# Mutating a minibinder against a Streptomycetaceae RNA-binding protein

The starting design is an 88-residue helical minibinder, modelled against an RNA-binding protein from Streptomycetaceae, possibly a single domain of it. Every structure and binding effect described here comes from computation rather than experiment.

Starting design: MRKKVKKLLKKAMKIGYKFGNSVLIGIMEWLDEKLDTAPDEFLIHMGKQLRKFLKIAPKLKRKKLKKVIMKLMADLGSDYVYYKRKHQ

Target: MTDTAEWEAAKRDFPIGHPVTGRIAAVRPFGMFVALPGRPEVIAVLDAISYHPDQDPIPPEQWPGVGEEIGAVVSSHAEHNHQIKLRVG

Folding the sequences together gives this model.
């Protein structure tokens, strides 16, 4: 997926705690893949439990759809699979 | 190995079903379907995570147990996509 150099650059571009605006690229039962600006190779995931995490999970039928923009915050960098984890709310 | 991971997932799903949460059920059933064709590297990873969860689950109160299994299943979903792409 992303090699080590690309992953290190992605972490520099998307530090933990930073706000980002992305676009929903795919919807899955466990969450949404989000395309981040300027780095199409980077995998960013908004897990179902991270979409408004202070409440019960919202069903996928009520999530934004593919192509919609979404504002999120970087919650973590998952080293084992080179994924940027996001949260909304 | 695939057969063993399937049995582990079924045990974890038994716990998860008790919460009656449609999102959790959707993730678990999706994962169960994917195990038939999942890469071996994912199965090894998933087996480790499921064993860890099943060891601690009896020690967790209901509220914490729900949070832990939700996080586990969501993480396994994104992990599946990672390993599937890696082995294409």
């Amino acid at each position: 997926m992303t090699d080590t150099a690309e992953w290190e650059a992605a972490k520099r571009d998307f530090p933990i705690g930073h706000p980002v605006t992305g676009r929903i690229a795919a919807v899955r039962p466990f969450g949404m893949f989000v395309a981040l600006p300027g780095r199409p190779e980077v995998i960013a995931v908004l897990d179902a439990i991270s979409y408004h995490p202070d409440q019960d999970p919202i069903p996928p039928e009520q999530w934004p759809g593919v192509g919609e923009e979404i504002g999120a915050v970087v919650s973590s960098h998952a080293e084992h699979n080179h994924q940027i984890k996001l949260r909304v709310g | 190995m695939r057969k063993k991971v399937k049995k582990l997932l079924k045990k974890a799903m038994k716990i998860g079903y008790k919460f009656g949460n449609s999102v959790l059920i959707g993730i678990m059933e999706w994962l169960d379907e994917k195990l038939d064709t999942a890469p071996d590297e994912f199965l090894i990873h998933m087996g480790k995570q499921l064993r860890k969860f099943l060891k601690i689950a009896p020690k967790l109160k209901r509220k914490k147990l729900k949070k832990v299994i939700m996080k586990l299943m969501a993480d396994l979903g994104s992990d599946y996509v990672y390993y599937k792409r890696k082995h294409q």

Two binder helices meet the target. From helix 2, Ile27 and Trp30 rest against the target's Pro29–Phe30 loop, and Val23 meets target Pro57. Along helix 4, Met70 touches target Ile49 and Pro57, Ala74 faces target Asp47, and Val81 contacts target Phe30 and Phe33. Ser78 hydrogen-bonds to target Gln83 and Lys85, and Asp79 to target His80 and Asn81.

All mutations are in the binder. Each candidate is built from, and compared with, the template: the best design so far.

## p.Ala74Ser and p.Asp79Asn

What happens when helix 4 gains a hydroxyl and gives up a charge?

Result: A large predicted loss. The binder can no longer be placed reliably, so contacts cannot be compared. Either added polarity beside target Asp47 or altered hydrogen bonding to target His80 and Asn81 could be responsible.

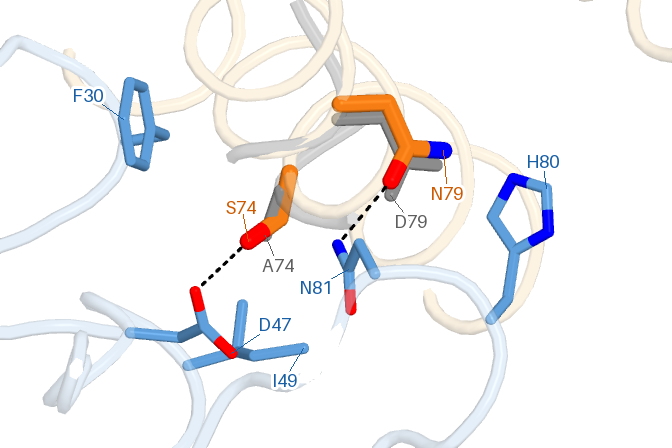
p.Ala74Ser and p.Asp79Asn near target Asp47, His80 and Asn81, with old side chains gray, new ones orange and target residues blue. Dashes in these pictures mark polar contacts in a single prediction; the discussion ignores those that don't recur across predictions.

## p.Met70Gln and p.Ala74Gly

How does helix 4 fare with an amide at 70 and no side chain at 74?

Result: It underperforms badly in silico. Gln70 keeps methionine's partners, but Gly74 only grazes target Asp47 and Phe30. A new salt bridge from binder Asp75 to target Lys85 does not compensate. Glycine may both leave a gap and loosen the helix.

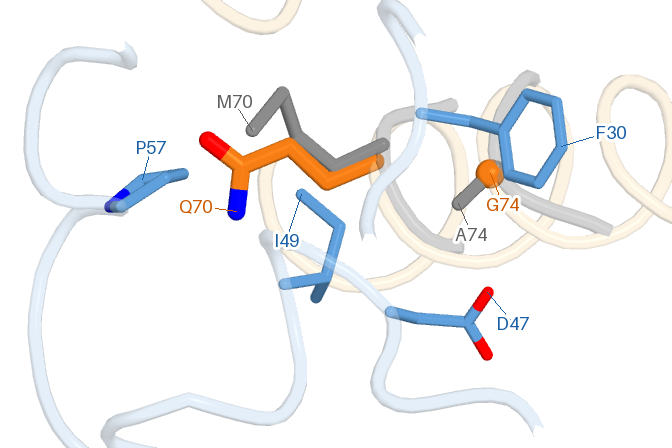
p.Met70Gln and p.Ala74Gly near target Phe30, Asp47, Ile49 and Pro57.

## p.Ala74Val and p.Ser78Ala

What follows from making two neighboring helical turns more hydrophobic?

Result: A predicted gain, and this pair becomes the template. Val74 still meets target Asp47. Ala78 retains target Phe30 and the backbone hydrogen bond to target Gln83, while giving up serine's other hydrogen bonds and its contact with target Val45. Better nonpolar filling may outweigh those bonds, though neither mutation is tested alone.

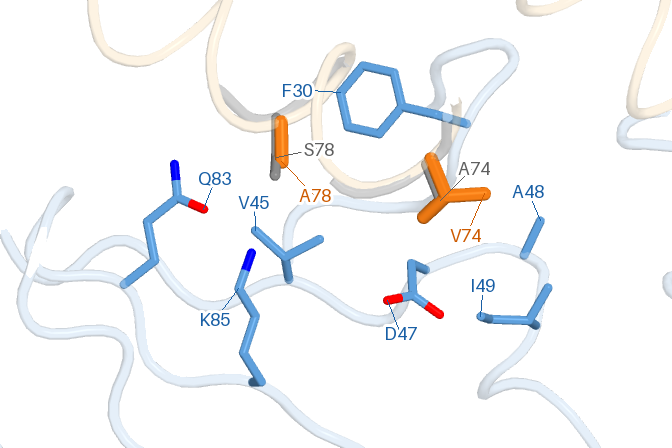
p.Ala74Val and p.Ser78Ala near target Phe30, Val45, Asp47, Gln83 and Lys85.

## p.Gly26Gln and p.Met70Gln

What does a glutamine on each contacting helix do?

Result: The prediction is essentially unchanged, and the template stays. Gln26, like glycine, only skims the target near Pro29. Gln70 preserves the contact with target Ile49, which binder Val74 now also reaches. This tolerance suggests that Gly74 drove the earlier loss, although the backgrounds differ.

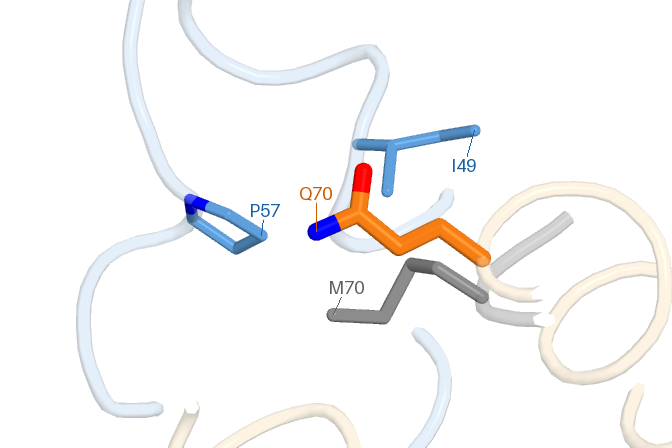
p.Met70Gln beside target Ile49 and Pro57.

## p.Ser22Gln and p.Asp79Gln

How does glutamine compare with two shorter polar residues?

Result: The predicted loss is large. Position 22 gives up a faint contact with target Pro59. Gln79 loses aspartate's hydrogen bonds to target His80 and Asn81, although binder His45 now bonds to His80. The short carboxylate probably suits this polar loop better.

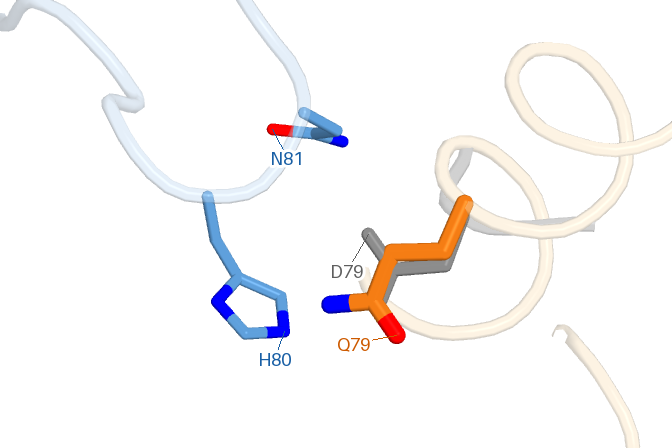
p.Asp79Gln beside target His80 and Asn81.

## p.Ile27Met and p.Lys86Arg

Do two conservative substitutions matter?

Result: The candidate ties in silico and is not kept. Met27 covers target Pro29 and Phe30 as isoleucine does, while Arg86 loses lysine's contact with target Met1. Binder Val74 gains target Phe30 and Ile49 as Ala78 leaves Phe30, so the packing seems merely redistributed.

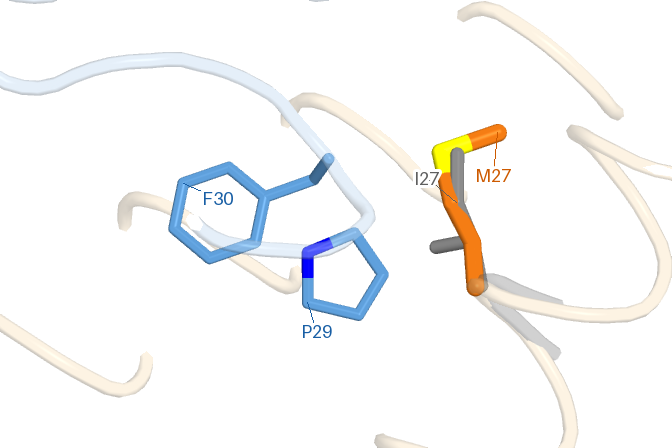
p.Ile27Met beside target Pro29 and Phe30.

## p.Ala78Tyr

What does an aromatic ring do in the middle of the interface?

Result: It brings a large predicted loss. Tyr78 extends beyond target Phe30 to Gly31, Phe33, Val45 and Asp47, and hydrogen-bonds to the backbone of target Met32 and Leu46. However, the backbone bond to target Gln83 disappears, and binder Val81 leaves Phe30. The ring probably disturbs the helix's seating: more contacts need not mean a better fit.

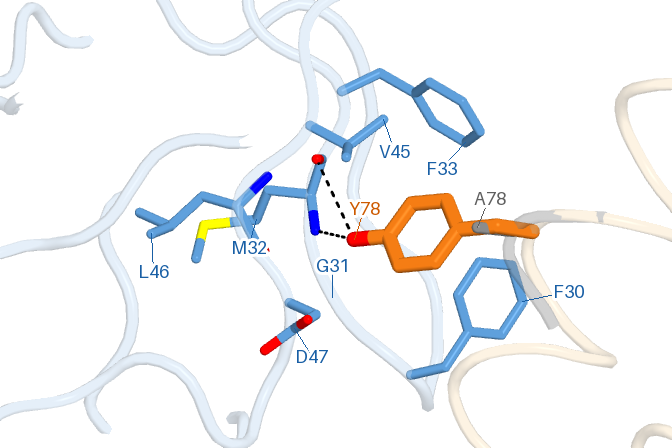
p.Ala78Tyr among target Phe30, Gly31, Met32, Phe33, Val45, Leu46 and Asp47.

## p.Trp30Val

How does a smaller hydrophobic residue serve on helix 2?

Result: The candidate underperforms by a wide margin in silico. Tryptophan lies against target Pro29 and Phe30, whereas valine just brushes Pro29. Proline and phenylalanine both pair well with aromatic faces, so the missing indole is the likely cause.

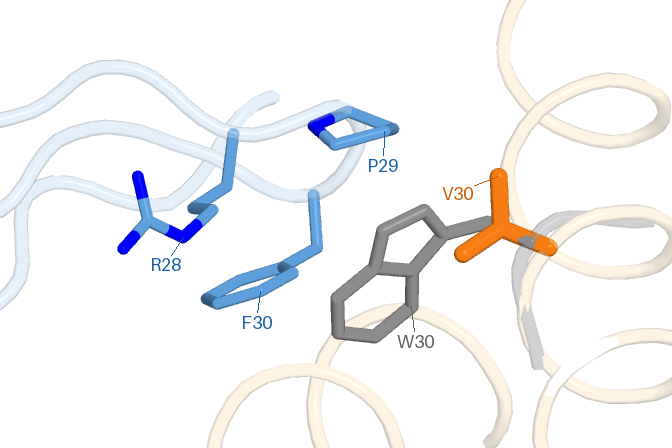
p.Trp30Val beside target Arg28, Pro29 and Phe30.

## p.Ile27Met and p.Tyr82Ile

What if methionine at 27 accompanies a branched side chain at 82?

Result: There is no clear predicted change, so the template stands. Met27 again retains its partners. Ile82 keeps target Asn81 and trades target Met1 for Ile43 and Gln83. Binder Asp75 gains a salt bridge to target Lys85, but Lys71 approaches that same positive charge and Ala78 loses its backbone bond. These shifts may cancel.

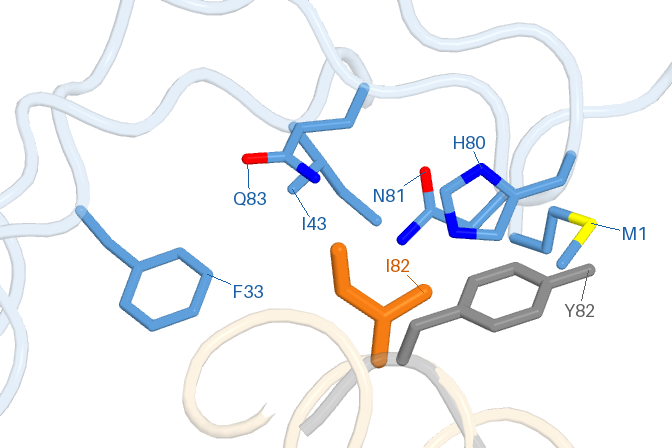
p.Tyr82Ile near target Met1, Ile43, Asn81 and Gln83.

## p.Met70Phe

How does a rigid ring compare with a flexible chain at 70?

Result: Phenylalanine outperforms methionine in silico and joins the template. Here Met70 reaches only target Ile49, while Phe70 spans Ile49 and Pro57. Binder Val74 also picks up target Phe30 and Ile49, and Ala78 picks up target Val45. The ring plausibly fills this hydrophobic patch more completely.

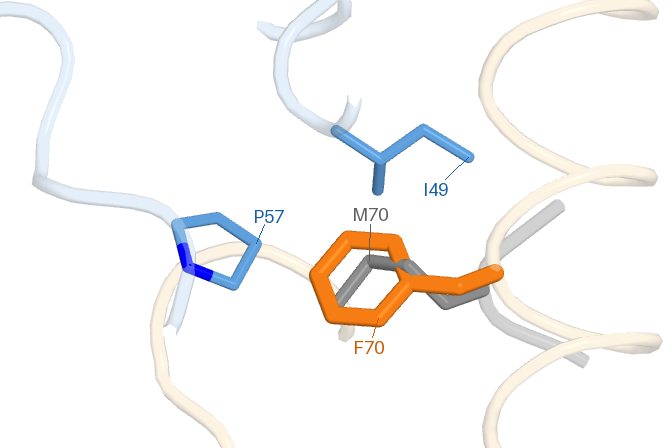
p.Met70Phe beside target Ile49 and Pro57.

## p.Lys66Gln and p.Phe70Asp

What happens when this end of helix 4 becomes more negative?

Result: A large predicted loss follows, with no dependable binding arrangement. In the template, Lys66 only grazes target Asp56, so the likelier cause is a carboxylate replacing the ring against nonpolar target Ile49 and Pro57.

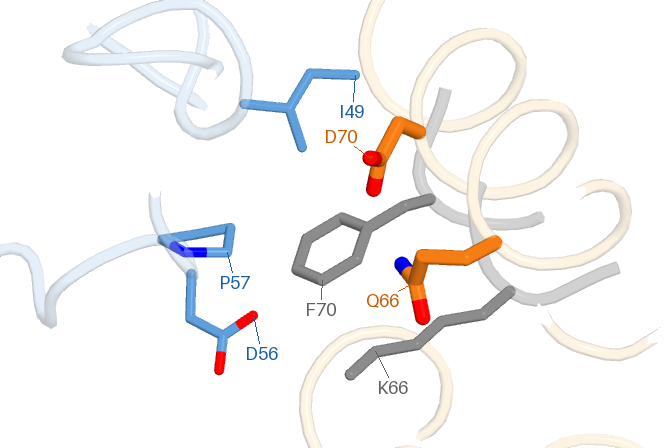
p.Lys66Gln and p.Phe70Asp, laid onto the template's pose, near target Ile49, Asp56 and Pro57.

## p.Ile27Trp and p.Tyr82Ser

What comes of enlarging one contact residue and shrinking another?

Result: The pair underperforms severely in silico, and its placement is uncertain. Trp27 might crowd target Pro29 and Phe30, where isoleucine and methionine fit. Ser82 might offer too little surface to replace tyrosine against target Met1 and Asn81.

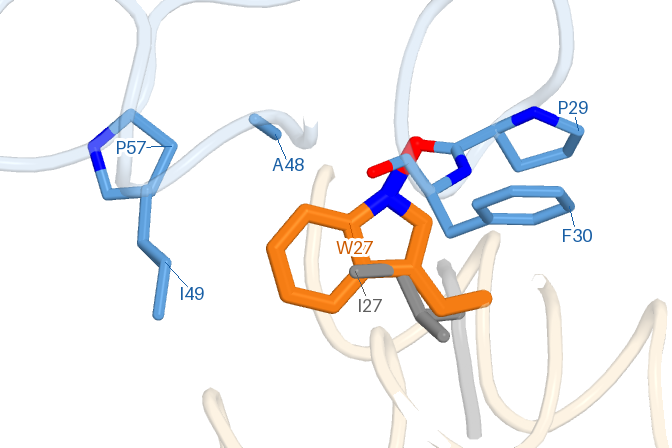
p.Ile27Trp near target Pro29, Phe30, Ala48, Ile49 and Pro57.

## p.Leu9Tyr and p.His87Asn

Do positions outside the interface affect the outcome?

Result: This candidate shows a predicted gain and becomes the template. Neither position, on helices 1 and 4 respectively, holds a lasting target contact before or after, and binder Ala78 loses target Val45. The contacts do not explain the improvement.

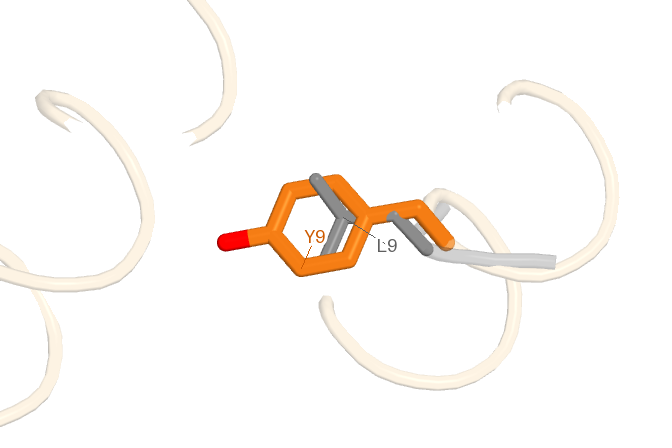
p.Leu9Tyr, with no target residue close enough to be drawn.

## p.Val23Ala and p.Val81Met

What if one interface valine shortens and another lengthens?

Result: The outcome is a predicted loss. Ala23 keeps target Pro57 and adds Ile58, Met81 keeps target Phe30 and Phe33, and binder Lys66 forms a salt bridge with target Asp56. Nothing in these contacts accounts for the decline.

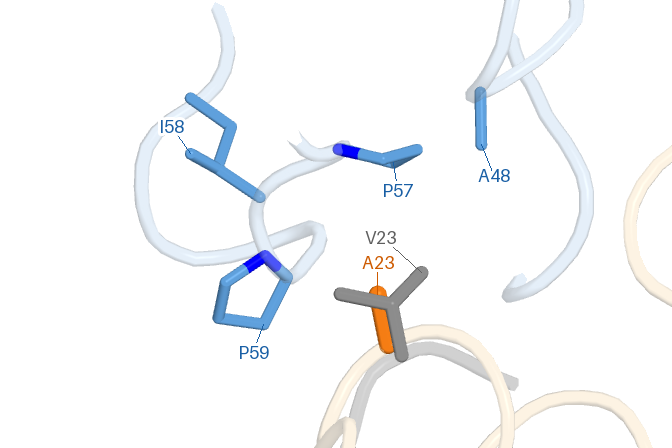
p.Val23Ala near target Ala48, Pro57, Ile58 and Pro59.

## p.Val74Lys and p.Gly77Val

How do a positive charge near target Asp47 and extra bulk near target Phe30 fare?

Result: They give a large predicted loss and no reliable model of the complex. Lysine could in principle pair with Asp47, but it replaces a valine that also contacts target Phe30 and Ile49. Val77 may additionally crowd Phe30, which glycine only skims.

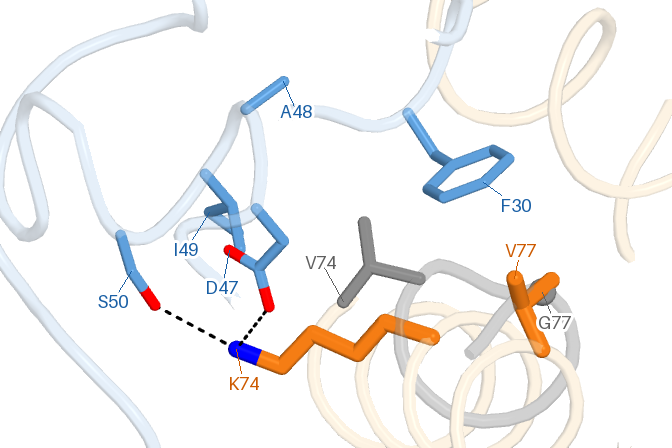
p.Val74Lys and p.Gly77Val near target Phe30, Asp47 and Ile49.

## p.Phe70Met and p.Lys71Glu

What does restoring methionine do alongside a neighboring charge reversal?

Result: The candidate underperforms in silico. Met70 loses target Pro57, and binder Val74 loses target Phe30 and Ile49, undoing contacts that arrive with phenylalanine. Glu71 touches Ile49 as lysine does, and its own effect cannot be separated.

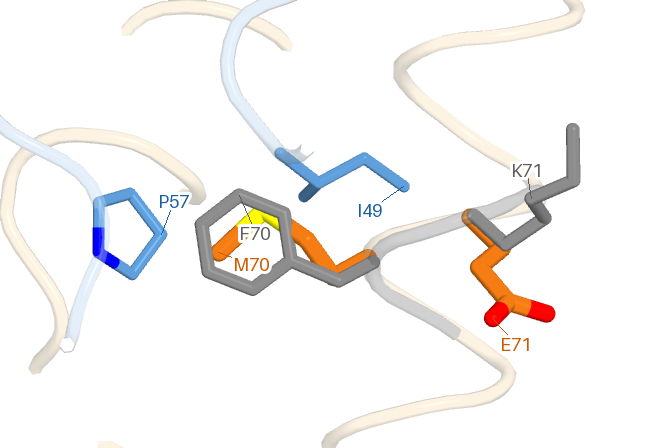
p.Phe70Met and p.Lys71Glu beside target Ile49 and Pro57.

## The final template

The best design carries p.Leu9Tyr, p.Met70Phe, p.Ala74Val, p.Ser78Ala and p.His87Asn. It far outperforms the starting design in silico, and its interface is modelled with confidence.

Final design: MRKKVKKLYKKAMKIGYKFGNSVLIGIMEWLDEKLDTAPDEFLIHMGKQLRKFLKIAPKLKRKKLKKVIFKLMVDLGADYVYYKRKNQ

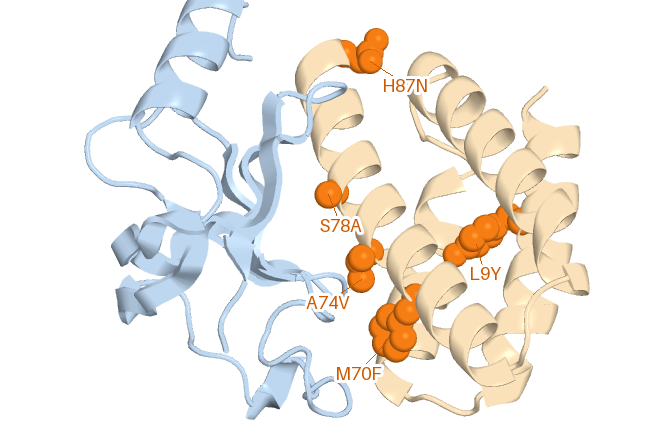
The final complex, with the target pale blue, the binder pale orange and side chains that differ from the start as orange spheres.

## What this target wants

The predictions favor hydrophobic cover for two target patches. At Pro29 and Phe30, they prefer a large aromatic at binder position 30 and a medium-sized nonpolar residue at 27. At Ile49 and Pro57, they prefer phenylalanine at binder position 70. These two aromatics have the clearest support, since each position is tested alone.

Between the patches, the favored combination is a compact valine at 74 and a small residue at 78. Binder Asp79 appears worth keeping for its hydrogen bonds to target His80 and Asn81, as do the valines at 23 and 81. Position 82 accepts tyrosine or isoleucine.

The predictions disfavor bulk at 78 and a small side chain at 30. With less certainty, because the mutations come in pairs, they also disfavor a negative charge at 70, tryptophan at 27, glycine or polar residues at 74, and neutral amides at 79.